User: How does a nanobody grip a helix end and loop that offer mostly hydrophobic side chains, exposed backbone and an aspartate? The target is a DUF3307 domain-containing protein from Actinomycetes.

Target sequence: MTGAAVFAAVLGTYLVAHQVGDYWVQTDHQAQTKGRPGWSGRWACTKHVATYTLTLALCLATVDWWLGMPVQPAWAAAGLTVSAVTHYWADRRATLAWLADLLGSGGFYRAGTGLATGAAHLDQSWHWLWLGIAALITTGP

Starting nanobody: QLQLVESGGGLVQAGGSMRLSCAASRNIRGYKMGWHRQAPGKQRELVAKIAPKTITYADSVKGRFTISRDNTKNTVYLQMNSLKVEDTAVYYCAATLFLGLAPYWGQGTQVTVSS

A model of the two together, with the target as the first chain:
Amino acid sequence: MTGAAVFAAVLGTYLVAHQVGDYWVQTDHQAQTKGRPGWSGRWACTKHVATYTLTLALCLATVDWWLGMPVQPAWAAAGLTVSAVTHYWADRRATLAWLADLLGSGGFYRAGTGLATGAAHLDQSWHWLWLGIAALITTGP
Amino acid sequence: QLQLVESGGGLVQAGGSMRLSCAASRNIRGYKMGWHRQAPGKQRELVAKIAPKTITYADSVKGRFTISRDNTKNTVYLQMNSLKVEDTAVYYCAATLFLGLAPYWGQGTQVTVSS
């Protein structure tokens, strides 16, 4: 299997697992609490990132086994770690709001209501970016 | 622990056929199974790998070698046809879990192809 094919399979796996981890595995309590300051927010965010990362890892392991991919454990751990760290950072919310302000997108970040917000779009685009980078790392040299 | 024992190696004339077997000490259903070979003075190379949806062959053996597995017997086979002198090597059975975890190797079996 070529390096490009392995990358595409890993990326596709991570994007599917992301939807499951953020929208099915994450609880309402985690989603509402993870951005709060203090230990309640930190713990909720940690639990979410742990179950999200486990979802990524289980999906990756299944696809790797099923397709006979040459994924190696050190590179898989590195990619999953990059995803976990960047996911935690953004899901603390003040962090992503700060970045949006710095880059001139603060107005967009605060636009919208309910489920149609700029914050949700910037959050998801950040996770997708880092899943792409994580897929490059996971695929290894 | 998973133990792998290769058998079926030996001497064969060029153009001949040979079947290698790899008996596993326990269930292999969860493992990616494969055959590697190492000729004298060369690095070990992949010959064939079998996964649930894919079989991979080295270009040098494609069309001549066939890998198969029998999960009920915990055995992997390598059917080698149209053998060439350059196929002479020690053949190793290999098993790995998902994500490359827990690799296991057999002791190897010598295959010698005479002209």

Advisor: It has to cover the nonpolar surface while finding partners for the polar groups it shields from water. All structures and outcomes here come from computation, not measurement. Numbering runs sequentially along each chain rather than by an antibody scheme. Each mutant is compared with the template, the best design so far.

User: What does G100E do in the binder's CDR3?

Advisor: Predicted affinity falls sharply. G100 makes a backbone-to-backbone hydrogen bond with target V71, while the mutant has no reliable placement. Glycine may allow a close approach that glutamate obstructs, and the template keeps it.

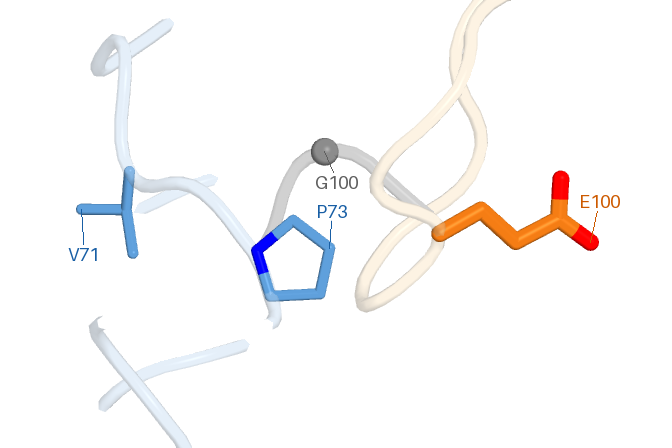
G100E is laid onto the template's pose, with the old side chain gray, the new one orange, and target V71 and P73 blue. The close-ups each come from a single predicted structure, whose polar contacts are dashed; the description keeps to bonds found in a majority of the models.

User: And A51G, in CDR2?

Advisor: There is a large fall in predicted affinity, so alanine stays. It only grazes target W65, W66, L67 and G68, which hardly explains why the mutant's binding mode becomes uncertain. Glycine may loosen the loop.

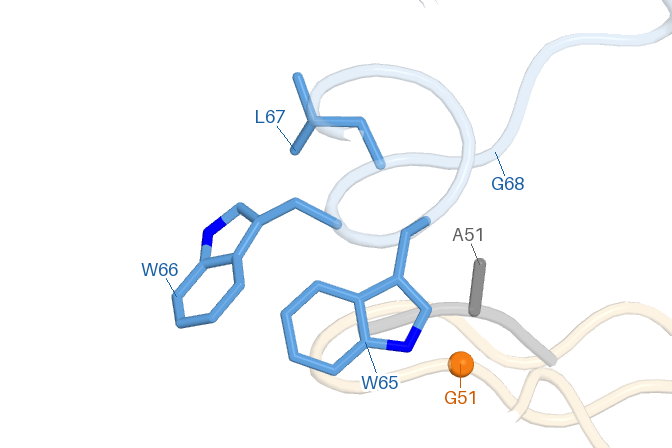
A51G is shown with target W65, W66, L67 and G68.

User: How does K53Y fare in the same loop?

Advisor: Predicted affinity falls steeply. Binder K53 rests against target W66, and their backbones share a hydrogen bond. With tyrosine, no dependable complex emerges, perhaps because the rigid ring crowds that pairing. The swap is dropped.

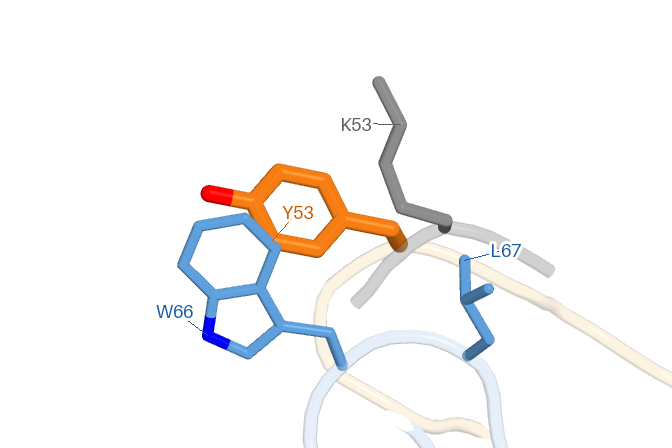
K53Y appears beside target W66 and L67.

User: What about P52A, next door?

Advisor: This brings a large fall in predicted affinity. Binder P52 lies against target W65 and W66, whereas the alanine mutant cannot be placed with confidence. Proline probably both shapes the loop and fits the tryptophans, and it stays.

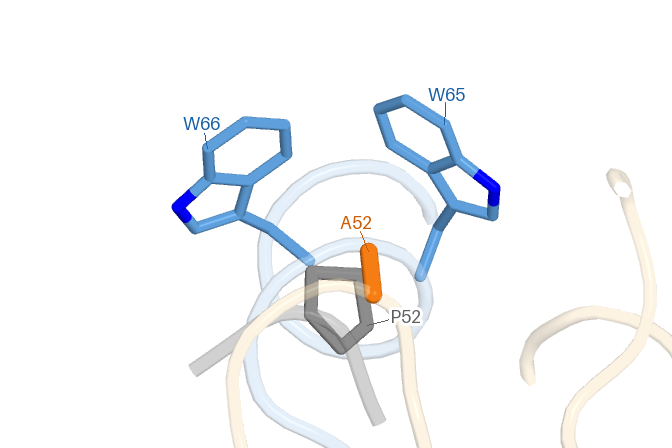
P52A is drawn with target W65 and W66.

User: What happens with L101Y in CDR3?

Advisor: Predicted affinity falls a long way, so leucine is retained. It contacts target P73, and the tyrosine mutant's contacts are unresolved. Aromatic rings often suit proline, but this one may be too large for the space.

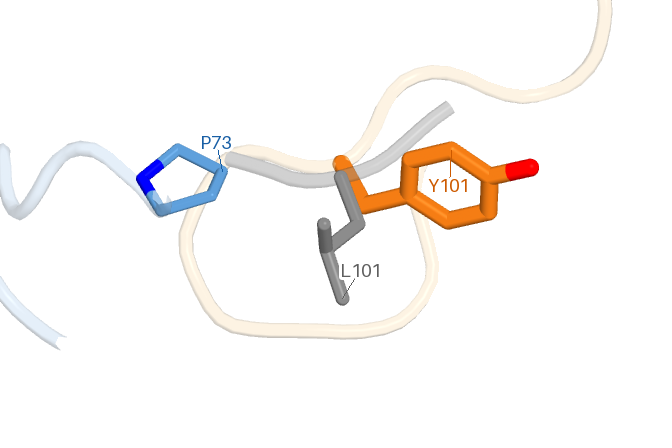
L101Y is shown near target P73.

User: And L99V, also in CDR3?

Advisor: The fall in predicted affinity is large. Binder L99 nestles among target L60, A61, D64 and V71, and its backbone hydrogen-bonds to D64. Valine gives no trustworthy arrangement, possibly because it is shorter and branches nearer the backbone. The template is unchanged.

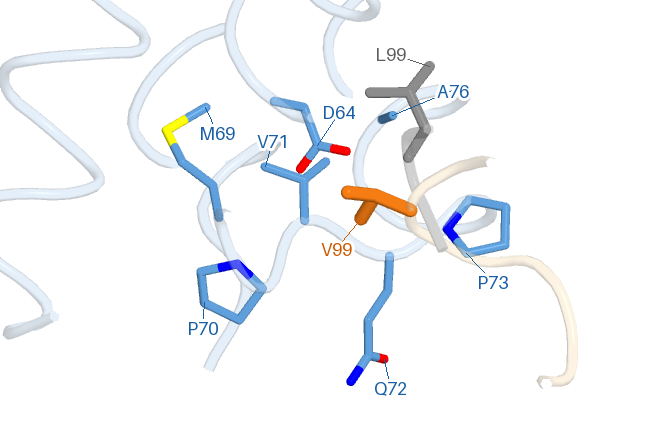
L99V is overlaid on the template's pose with target D64, M69, P70, V71, Q72, P73 and A76.

User: What does L99I give?

Advisor: Predicted affinity again falls sharply, and leucine stays. Its fit between the target helix and V71 has no clear counterpart in the mutant. Since isoleucine matches leucine in size and is also nonpolar, shape seems to matter here.

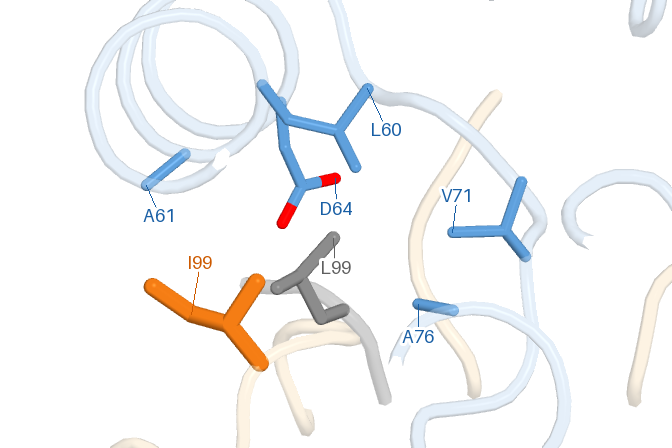
L99I appears with target L60, A61, D64, V71 and A76.

User: How about the neighbouring swap, F98N?

Advisor: Predicted affinity falls, though less severely. Binder F98 leans on target A61, while the mutant's position is uncertain. A small polar amide is probably a poorer cover for that methyl group, and phenylalanine is kept.

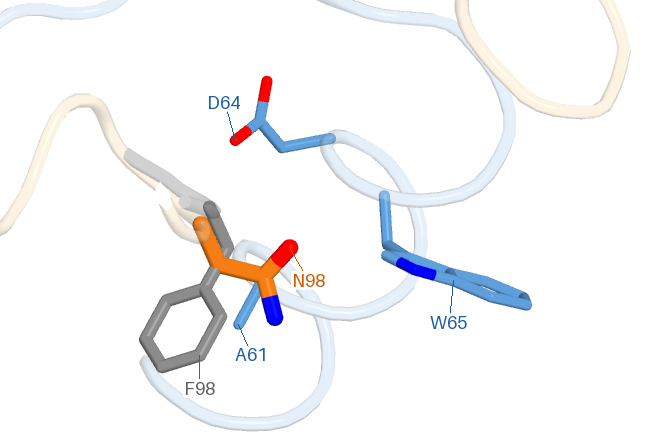
F98N is shown with target A61, D64 and W65.

User: Back in CDR2, what does P52D do?

Advisor: It makes predicted affinity fall steeply. Proline's contacts with target W65 and W66 give way to an ill-defined complex. As with alanine, losing the ring is a plausible cause, and charge may add a penalty. Proline remains.

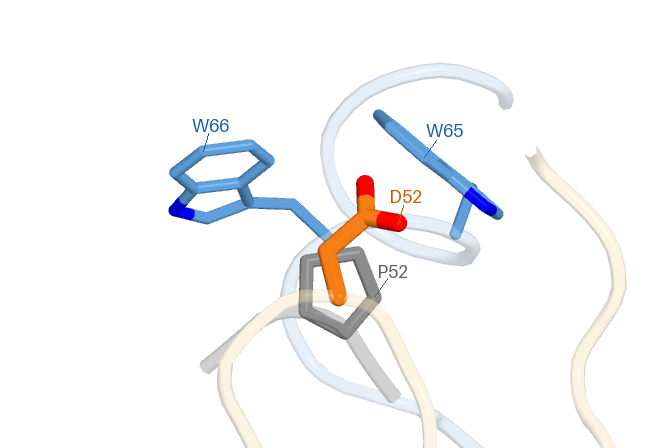
P52D is laid onto the template's pose beside target W65 and W66.

User: And L99N in CDR3?

Advisor: Predicted affinity falls far below the template's, and the swap is discarded. No reliable binding mode is found. Asparagine branches at the same point as leucine, but its polar end presumably suits target L60, A61 and V71 poorly.

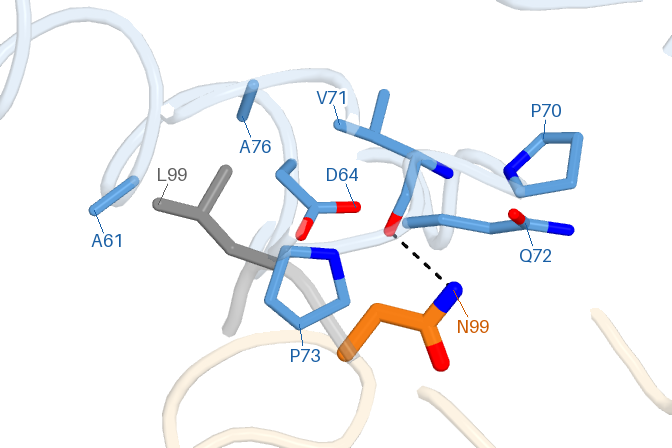
L99N is drawn with target A61, D64, P70, V71, Q72, P73 and A76.

User: What comes of Y31M in CDR1?

Advisor: Predicted affinity falls heavily, so tyrosine stays. It merely brushes target W65, yet the methionine mutant cannot be positioned reliably. The contacts do not explain this, although the ring might support the binder's own loop.

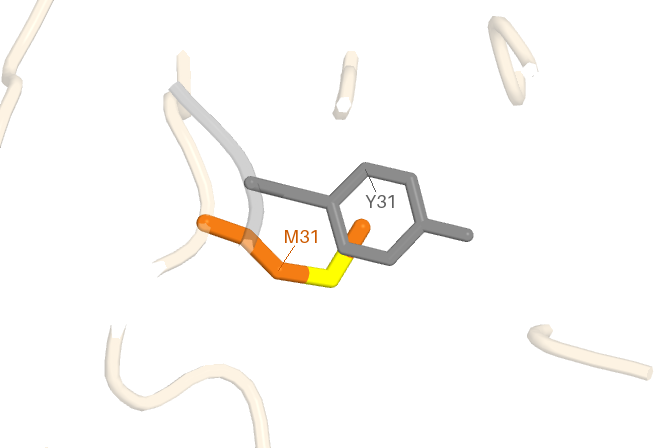
Y31M is shown with no target residue close enough to draw.

User: What about R29F in that loop?

Advisor: Predicted affinity rises. Arginine only skims target W65, whereas phenylalanine settles against it, and binder K53 gains contact with target L67. An aromatic ring probably covers this tryptophan better than a flexible, charged chain does. This mutant becomes the template.

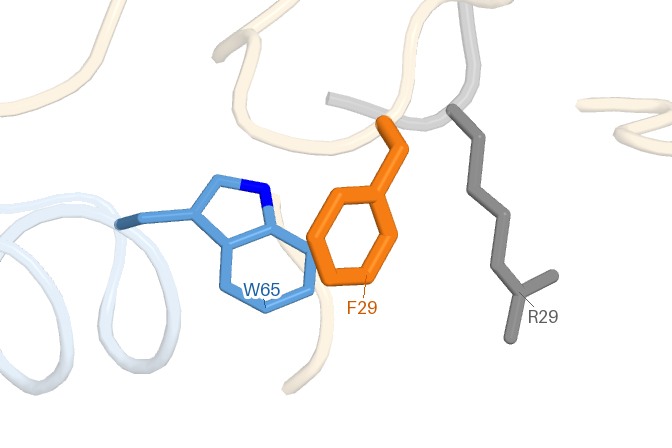
R29F appears beside target W65.

User: How does K53A fare in CDR2?

Advisor: It gives a rise in predicted affinity and joins R29F in the template. Alanine keeps both the backbone hydrogen bond and the packing with target W66, while giving up lysine's contact with target L67. Taken with the tyrosine result, this suggests that the backbone pairing matters and a small side chain accommodates it well.

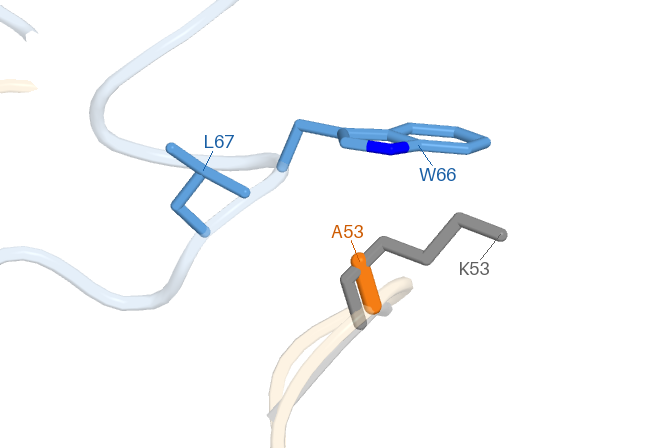
K53A is shown with target W66 and L67.

User: And G30Y in CDR1?

Advisor: Predicted affinity holds about level, so the template keeps glycine. Either residue makes only glancing contact with target W65. The backbone of binder F29 gains a hydrogen bond to that tryptophan, and binder L99 picks up contact with target V71, without a net benefit.

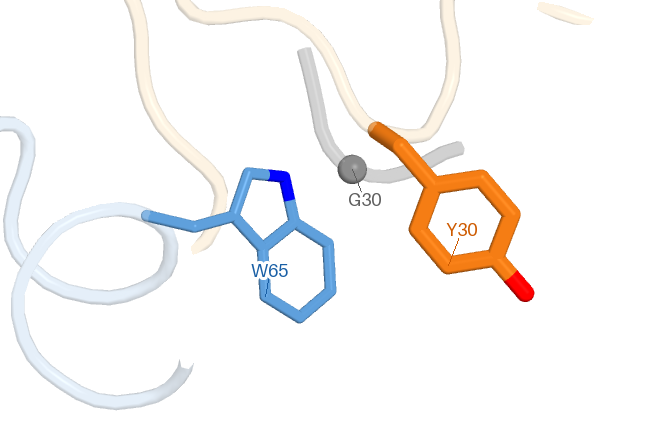
G30Y is drawn near target W65.

User: What does K32M do, also in CDR1?

Advisor: Predicted affinity falls, and lysine stays. Binder K32 forms a salt bridge with target D64 and a hydrogen bond to the backbone of target M69. Methionine still touches target W65 and G68 but loses both polar links, which likely accounts for the fall. Binder F29 also loses its packing against W65, and added contacts from binder K49 to target G68 and binder L99 to target V71 do not compensate.

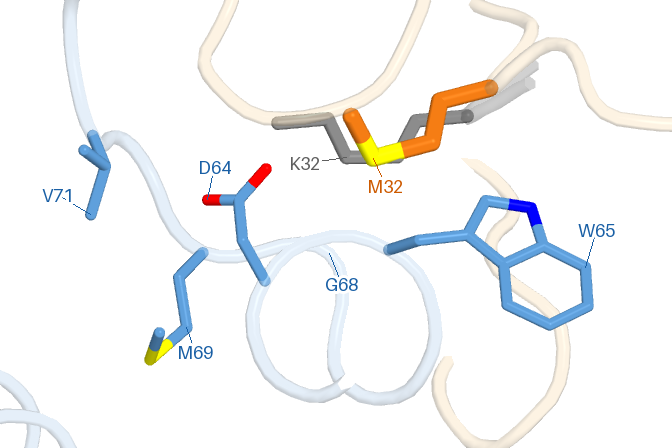
K32M appears with target D64, W65, G68, M69 and V71.

User: What happens with P103S in CDR3?

Advisor: Predicted affinity rises, and the swap is carried forward. Neither proline nor serine touches the target consistently. Elsewhere, binder L99 gains contact with target V71 while binder L101 loses contact with target P73. The effect looks indirect, with the loop perhaps settling differently once freed from proline.

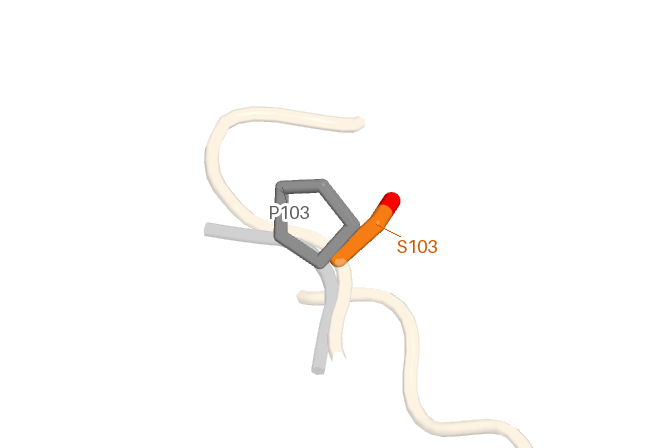
P103S is shown with no target residue near enough to draw.

User: Which design is best overall?

Advisor: The one carrying R29F, K53A and P103S. Its predicted affinity is far above that of the start, and its interface is modelled with confidence.

Final sequence: QLQLVESGGGLVQAGGSMRLSCAASRNIFGYKMGWHRQAPGKQRELVAKIAPATITYADSVKGRFTISRDNTKNTVYLQMNSLKVEDTAVYYCAATLFLGLASYWGQGTQVTVSS

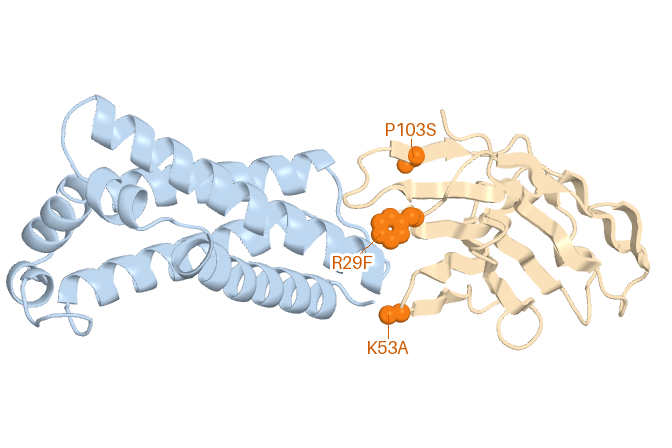
The whole final complex shows the target in pale blue and the binder in pale orange, with the side chains changed by R29F, K53A and P103S as orange spheres.

User: What does this target want from a binder?

Advisor: The predictions favor closely fitted nonpolar side chains around a polar anchor at target D64. Binder K32 supplies the positive charge for that aspartate, and the backbone of binder L99 adds a hydrogen bond. Leucine is the preferred shape at 99, against target L60, A61 and V71, with binder F98 also covering A61. Target W65 favors rings at binder F29 and P52, and the proline reaches target W66 too.

The target's exposed backbone takes a row of hydrogen bonds, with binder A53, T54, K49 and K32 pairing with target W66, L67, G68 and M69 respectively. A small side chain is favored at binder position 53 and serine over proline at 103, while 49 and 54 are untested.

On the binder, the predictions argue against removing the charge at 32, replacing proline at 52, putting tyrosine at 53 or 101, using asparagine at 98 or 99, or branching close to the backbone at 99. They also favor keeping Y31, A51 and G100, where swaps are costly despite little or no side-chain contact with the target.